The target is the bacterial protein TolB.

Target sequence: MIDTSPRWNPKTGKQLAFISDRTGSPQVYIMDDDGTNVQRVLNEGGQADSPAWSPDGQFIAYTWRPAGASSSDVYIMDIATKQILQLTRGNGSNEAPAWAPDSRHITFQSNRTGRWEVWIMNIDGSSEIQVSKGGGRSPSWSK

Starting minibinder sequence: NMTEEERKEILEEIEKFVKENEGKLTKEDKRGFKAARKFVKNSNDKEDVEEFFKILKRSFYKRNQ

This is the structural model for those sequences.
């Protein structure tokens, strides 16, 4: 079962993100904490999951698999501008982003080596480095 | 649109769920149900409100399997 738990913006506490599959596939939504301003993050097909707020509250990262695609990539949305940037581009499937405490690094799971490993990259998608050995699948930061 | 009767019914369902499961609710569950009560009062979209309540319950059940 997909984890649909709401995730609050850690800086403001005034917005939350959640997953709903009411349209037939999982999608990420954001709303204000009083239930207003409900918005779907991505208005394209496919499925999105694993939303993660940056600690500074400026971005939300998520996994997206386009309709018909066999693999996923990591994306971020700038909360203020609503602009979306794709951070990974193929090399297997890239999923489950999590933020470093500095809001400048993102960990993710990737099977590009033939097994699922944990990788880290800069917020602009550069400098991808493998950081796990032996099949890590659920990266988290100690904080 | 939601009628006042519909709002009342959904609020009662939320309160019943919270009361029945009070000892098992995490801090984040409580925060979510608090937001859901506000959502019922502020929204005119019954489907959005019911979906959010369903999402909160699904999260609760996943942790309490």

All structures and binding outcomes described here are computed predictions, and none has been measured.

## Candidate 1: position 35

The takeaway for p.Ala35Leu is that predicted binding improves greatly. In the binder's second helix, Ala35 only grazes TolB's Asp33, whereas leucine packs against target residues Trp8, Leu16, Met31 and Asp33. The larger side chain probably fills a mostly nonpolar hollow that a methyl group leaves empty.

Elsewhere, binder Lys38 gains a hydrogen bond to the backbone of target Asp33, and binder Glu47 a salt bridge with target Arg22, while the third helix loses some other contacts. This candidate becomes the current lead.

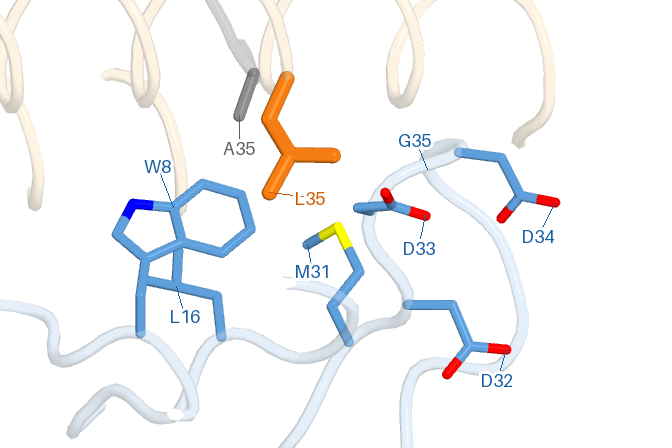
The p.Ala35Leu change, with the old side chain in gray, the new one in orange and target residues, including Trp8, Leu16, Met31 and Asp33, in blue. Only one of the repeated predictions is pictured each time, with dashes for its possible hydrogen bonds; a bond that most other predictions lack is treated as absent in the text.

## Candidate 2: position 51

Binding to the target after p.Glu51Asp is predicted to improve. Either acid at this third-helix position hydrogen-bonds to TolB's Ser20, rests against its Arg22 and lies near its like-charged Asp21, so the contacts do not explain the gain. The shorter aspartate may give up less freedom on binding. It joins Leu35 in the current lead.

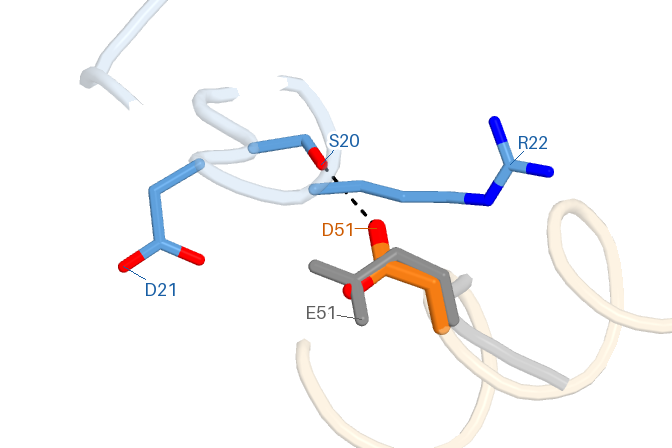
The p.Glu51Asp change beside target residues Ser20, Asp21 and Arg22.

## Candidate 3: position 48

With p.Asp48Asn in place, the binder is expected to bind far worse. Asp48, in the third helix, forms a salt bridge with target Arg22. Asparagine has nearly the same shape but no charge, and makes only a hydrogen bond to the arginine. The lost attraction is the likely cost, and a regained hydrogen bond from binder Ser59 to target Ser5 does not offset it. Asp48 stays.

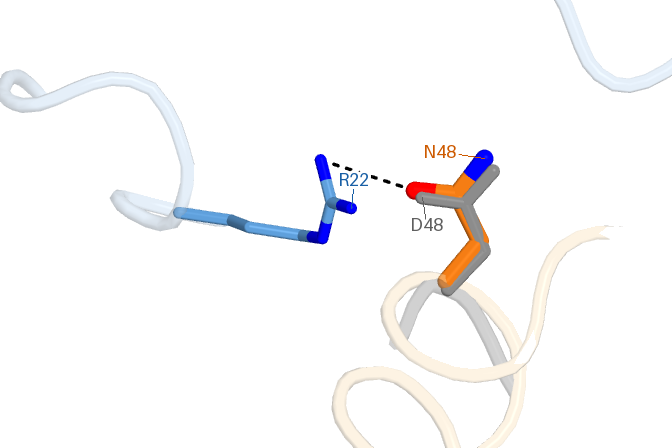
The p.Asp48Asn change beside target Arg22.

## Candidate 4: position 35

For p.Leu35Gln, the upshot is that modelled binding deteriorates sharply. Glutamine keeps leucine's contacts with TolB's Trp8, Leu16, Met31 and Asp33 and adds a hydrogen bond to the backbone of its Asp32. Other contacts come and go across the interface.

Burying an amide strips it of water, and the new bond probably cannot repay that cost among such nonpolar neighbors. The current lead keeps leucine.

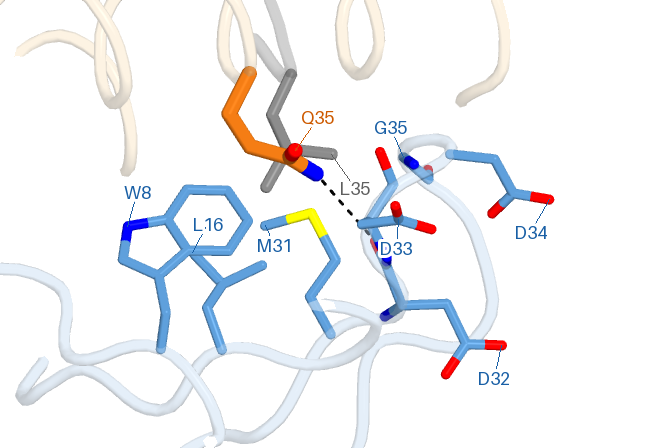
The p.Leu35Gln change among target residues including Trp8, Leu16, Met31 and Asp32.

## Candidate 5: position 35

Predicted binding after p.Leu35Ile is greatly reduced. Isoleucine still meets target Trp8, Leu16 and Asp33 but misses Met31. Among other shifts, binder Lys38 loses its hydrogen bond to the target backbone.

Isoleucine matches leucine in size but branches closer to the main chain. Together with alanine and glutamine, it suggests that this hollow selects for shape as well as hydrophobicity. Leu35 is retained.

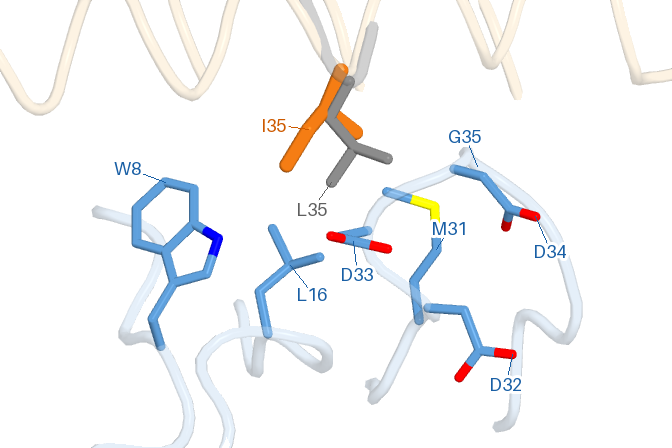
The p.Leu35Ile change among target residues including Trp8, Leu16, Met31 and Asp33.

## Candidate 6: position 47

Carrying p.Glu47Leu, the binder is predicted to bind about as well as before. In the current lead, Glu47 of the third helix only brushes target Arg22, and leucine finds no lasting partner. The salt bridge seen at this position in candidate 1 therefore seems dispensable. The change is not kept.

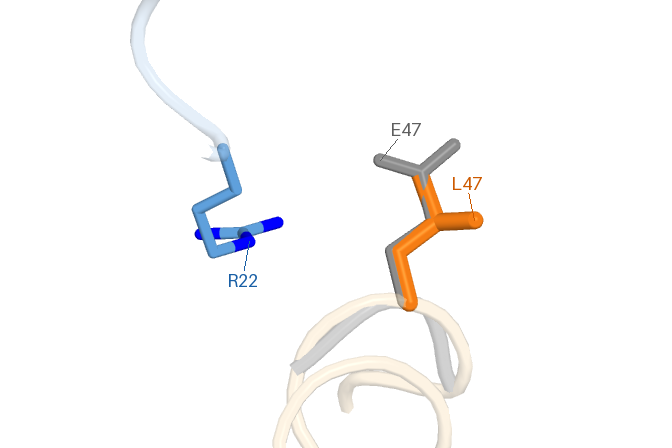
The p.Glu47Leu change, shown with target Arg22.

## Candidate 7: positions 31 and 39

The result for p.Arg31Val/p.Phe39Val is that predicted binding deteriorates severely. Both positions lie in the second helix. Binder Arg31 rests on target Trp8 and hydrogen-bonds to the backbone of target Gly13, while binder Phe39 covers TolB's Met31, Gly35 and Val38.

The variant cannot be placed reliably on the target, so its contacts are unknown. Valine may be too short for either role, but the effects of the two changes cannot be separated. Neither is carried forward.

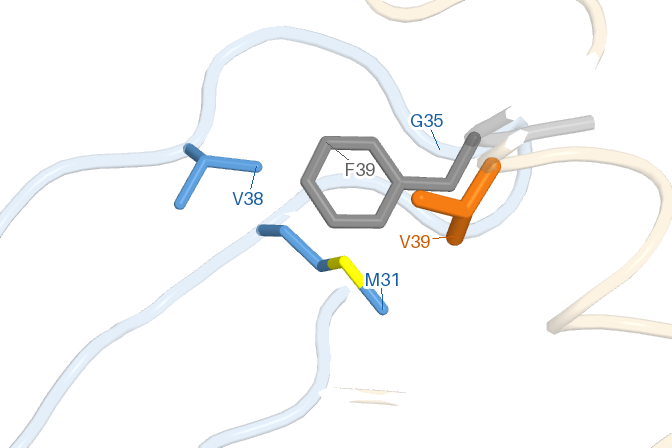
The p.Phe39Val change beside target residues Met31, Gly35 and Val38.

## Candidate 8: position 38

Binding after p.Lys38Tyr is computed to be much weaker. From the second helix, Lys38 hydrogen-bonds to the backbone of target Asp33 and lies against target Asp34. A flexible, positive side chain plausibly suits this acidic loop better than a bulky neutral ring, although the variant has no dependable bound structure in which to check the idea. Lys38 remains.

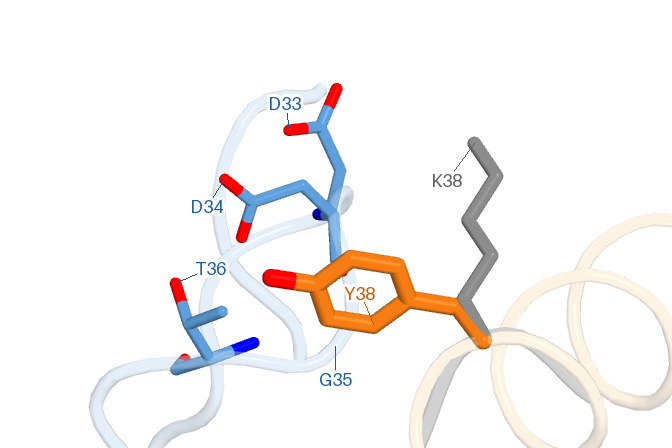
The p.Lys38Tyr variant laid onto the earlier design's pose, with target residues Asp33, Asp34, Gly35 and Thr36.

## Candidate 9: position 42

With p.Asn42Val in place, expected binding is about the same. Asn42, in the second helix, hydrogen-bonds to the backbone of target Asp34 and touches target Thr36. Valine gives up the bond and packs against TolB's Gly35 and Thr36. Either the packing compensates or the bond is worth little, as is common where water competes for it. The current lead is unchanged.

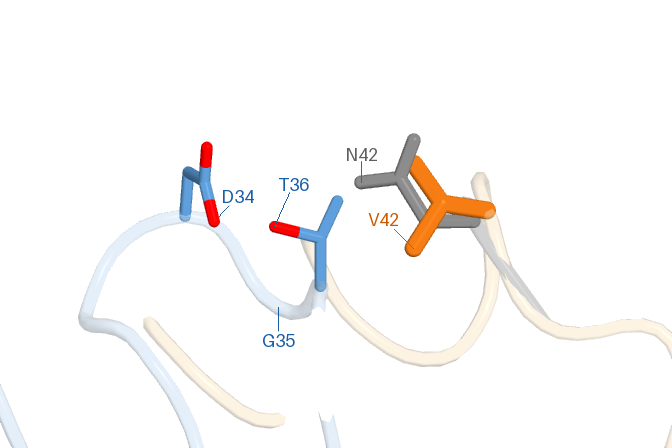
The p.Asn42Val change beside target residues Asp34, Gly35 and Thr36.

## Candidate 10: position 45

The takeaway for p.Asp45Glu is that predicted binding holds steady. Position 45 sits in the loop between the binder's second and third helices, and neither acid makes a persistent contact with TolB. Lengthening the side chain by a methylene group apparently brings nothing useful within reach, and Asp45 stays.

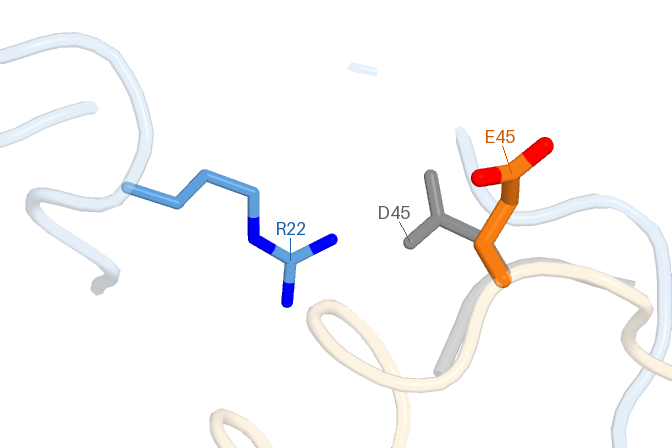
The p.Asp45Glu change, shown with target Arg22.

## Candidate 11: position 39

Modelled binding after p.Phe39Leu is essentially unchanged. Leucine preserves phenylalanine's packing against target Met31 and Gly35 but loses target Val38, which binder Asp48 now touches. An aromatic ring thus appears unnecessary for covering this patch, since a sizeable aliphatic group serves about as well. The current lead keeps Phe39.

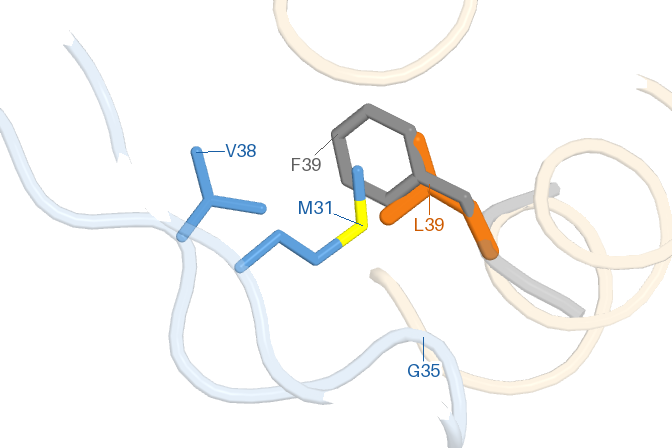
The p.Phe39Leu change beside target residues Met31, Gly35 and Val38.

## Candidate 12: position 42

A binder bearing p.Asn42His is predicted to bind much as the current lead does. Histidine can donate a hydrogen bond just as asparagine can, and it reproduces both the bond to the backbone of target Asp34 and the packing against target Thr36. Taken with the valine result, this suggests a tolerant position. The change is not adopted.

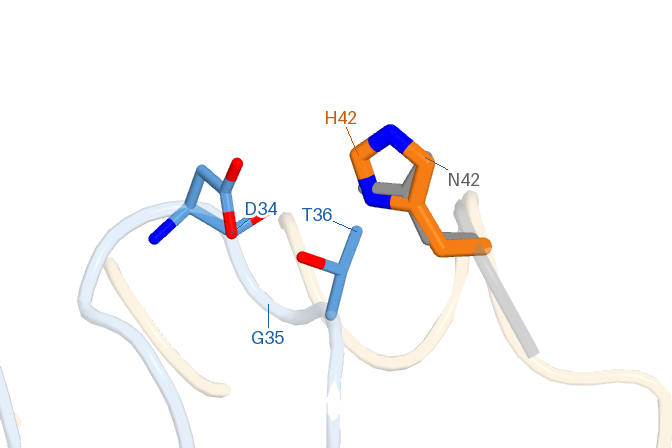
The p.Asn42His change beside target residues Asp34, Gly35 and Thr36.

## Candidate 13: position 45

For p.Asp45Tyr, the finding is that computed binding stays level. Like aspartate, the large ring makes no stable contact with the target from this loop. Elsewhere, binder Ser59 settles against target Ser5 and binder Glu28 loses a hydrogen bond to target Trp8, with no evident net effect. The current lead stands.

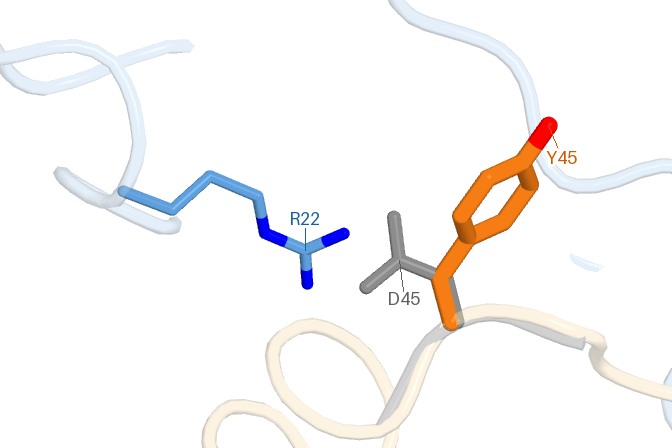
The p.Asp45Tyr change, shown with target Arg22.

## Candidate 14: position 51

Binding to the target after p.Asp51Asn is predicted to weaken. Asparagine keeps the hydrogen bond to TolB's Ser20 and the packing against its Arg22, and it removes the like-charge pairing with target Asp21.

That might look helpful, but a charge responds to all its neighbors. Attraction to the positive Arg22 may outweigh repulsion from Asp21. Because glutamate also does less well here, both charge and short length seem to count. Asp51 is retained.

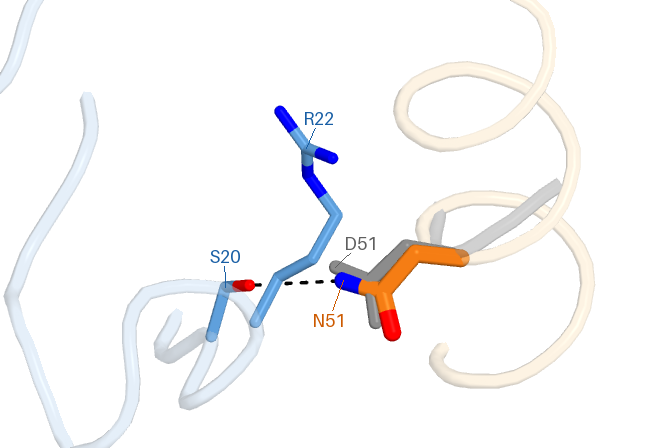
The p.Asp51Asn change beside target residues Ser20 and Arg22.

## Candidate 15: position 45

With p.Asp45Phe in place, the binder is expected to bind about equally well. Neither the old nor the new side chain engages TolB consistently. Acidic and aromatic residues give similar results at this loop position, as would be expected outside the interface. The current lead keeps aspartate.

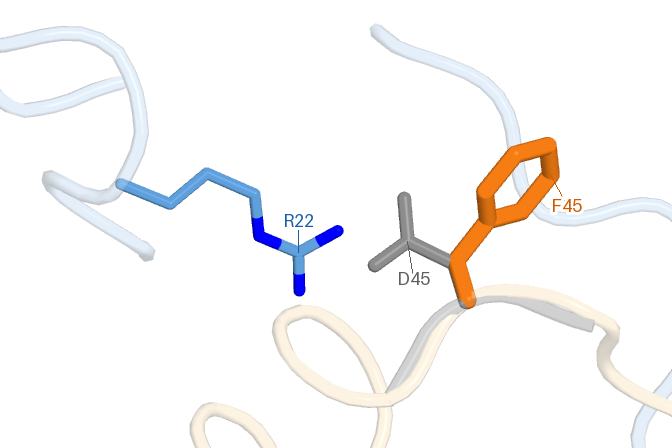
The p.Asp45Phe change, shown with target Arg22.

## Candidate 16: positions 31 and 55

The upshot of p.Arg31Tyr/p.Ile55Val is that predicted binding falls steeply. In the current lead, Arg31 engages target Trp8 and the backbone of target Gly13, and Ile55 of the third helix sits against target Phe18 and Ser20.

No trustworthy bound arrangement emerges for the variant. Tyrosine may fail to mimic arginine, and the smaller valine may leave a gap. This candidate and candidate 7 both replace Arg31, which is suggestive, but neither isolates it. Both changes are dropped.

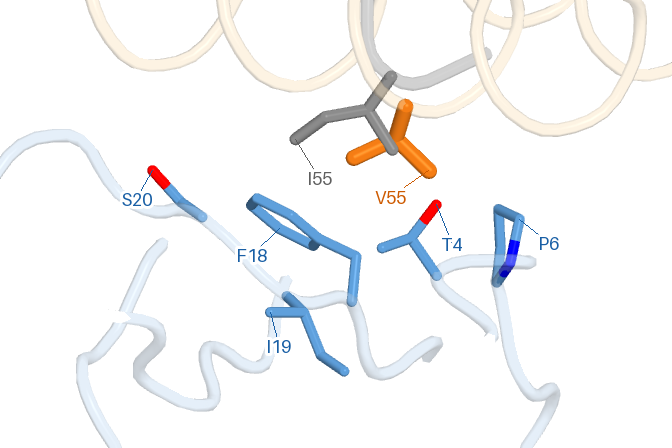
The p.Ile55Val change among target residues Thr4, Pro6, Phe18, Ile19 and Ser20.

## Candidate 17: position 48

Computed binding after p.Asp48Thr is greatly reduced. Short, branched and neutral, threonine cannot replace aspartate's salt bridge with target Arg22, and the variant's placement on TolB is too uncertain to describe. Asparagine and threonine differ in shape yet both fare badly, which strengthens the inference that the charge matters. Asp48 remains.

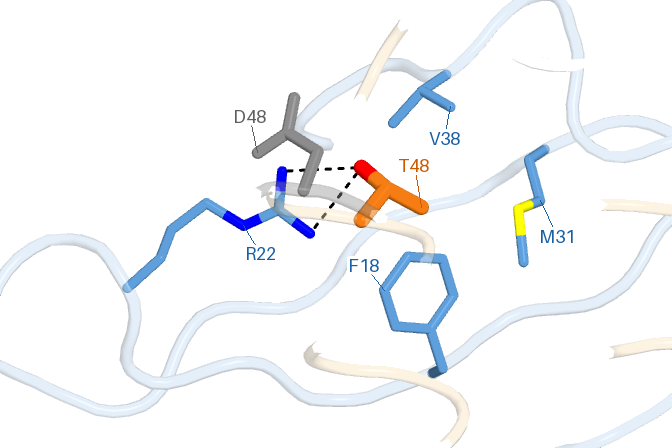
The p.Asp48Thr change among target residues Phe18, Arg22, Met31 and Val38.

## Candidate 18: positions 32 and 39

With p.Gly32Ser/p.Phe39Tyr in its second helix, the binder is predicted to bind better. Gly32 has no regular partner on the target, whereas serine hydrogen-bonds to TolB's Trp8, which loses its bond to binder Glu28. Tyr39 keeps the ring's packing against target Met31 and Val38, gives up target Gly35 and adds a hydrogen bond to target Arg22.

Among other shifts, the backbone of binder Asp48 gains a hydrogen bond to that arginine, and binder Lys62 loses a salt bridge with target Asp3. Each new hydroxyl finds a polar partner, so either change or both could account for the gain. Both are carried forward.

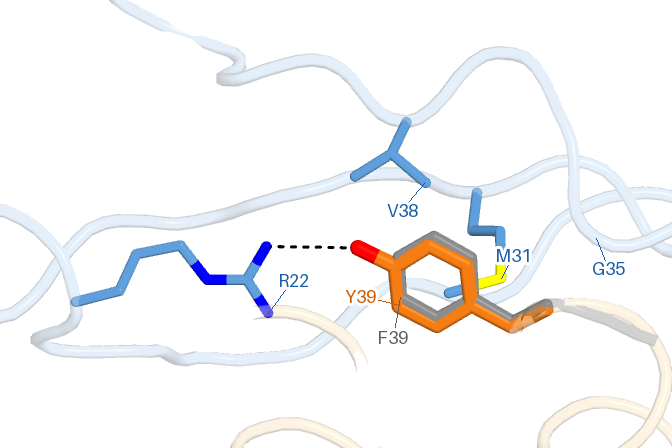
The p.Phe39Tyr change among target residues Arg22, Met31, Gly35 and Val38.

## The final design and what TolB favors

The best design overall is candidate 18, which carries p.Gly32Ser/p.Ala35Leu/p.Phe39Tyr/p.Glu51Asp. It is predicted to bind far better than the starting design, and its interface is modelled with confidence.

Final sequence: NMTEEERKEILEEIEKFVKENEGKLTKEDKRSFKLARKYVKNSNDKEDVEDFFKILKRSFYKRNQ

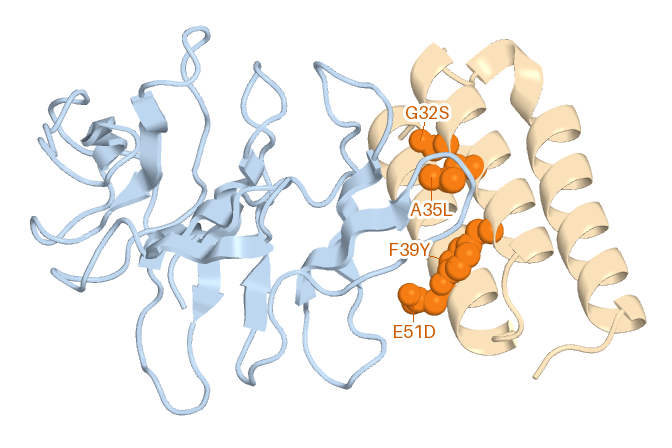
The whole final complex, with the target in pale blue, the binder in pale orange and the side chains that differ from the start as orange spheres.

The predictions favor a closely fitted nonpolar center. At binder position 35, leucine suits the hollow formed by TolB's Trp8, Leu16 and Met31 far better than alanine, glutamine or isoleucine. Binder Phe52, Ile55 and Leu56 extend the packing toward target Phe18 and Pro6, though none is tested alone. Position 39 accepts phenylalanine or leucine, and the best design pairs tyrosine there with Ser32.

Beside this center, the predictions favor negative charge around target Arg22. Aspartate is the preferred residue among those tried at binder positions 48 and 51, and both form salt bridges with the arginine in the final model. They also favor keeping binder Lys38 against the target's acidic loop and, less certainly, binder Arg31 against target Trp8 and Gly13.

Binder positions 42, 45 and 47 tolerate the replacements tried without predicted benefit. The changes to avoid, on these predictions, are a small, polar or beta-branched residue at 35, a neutral residue at 48 or 51, a bulky ring at 38, and replacement of Arg31 together with valine at 39 or 55.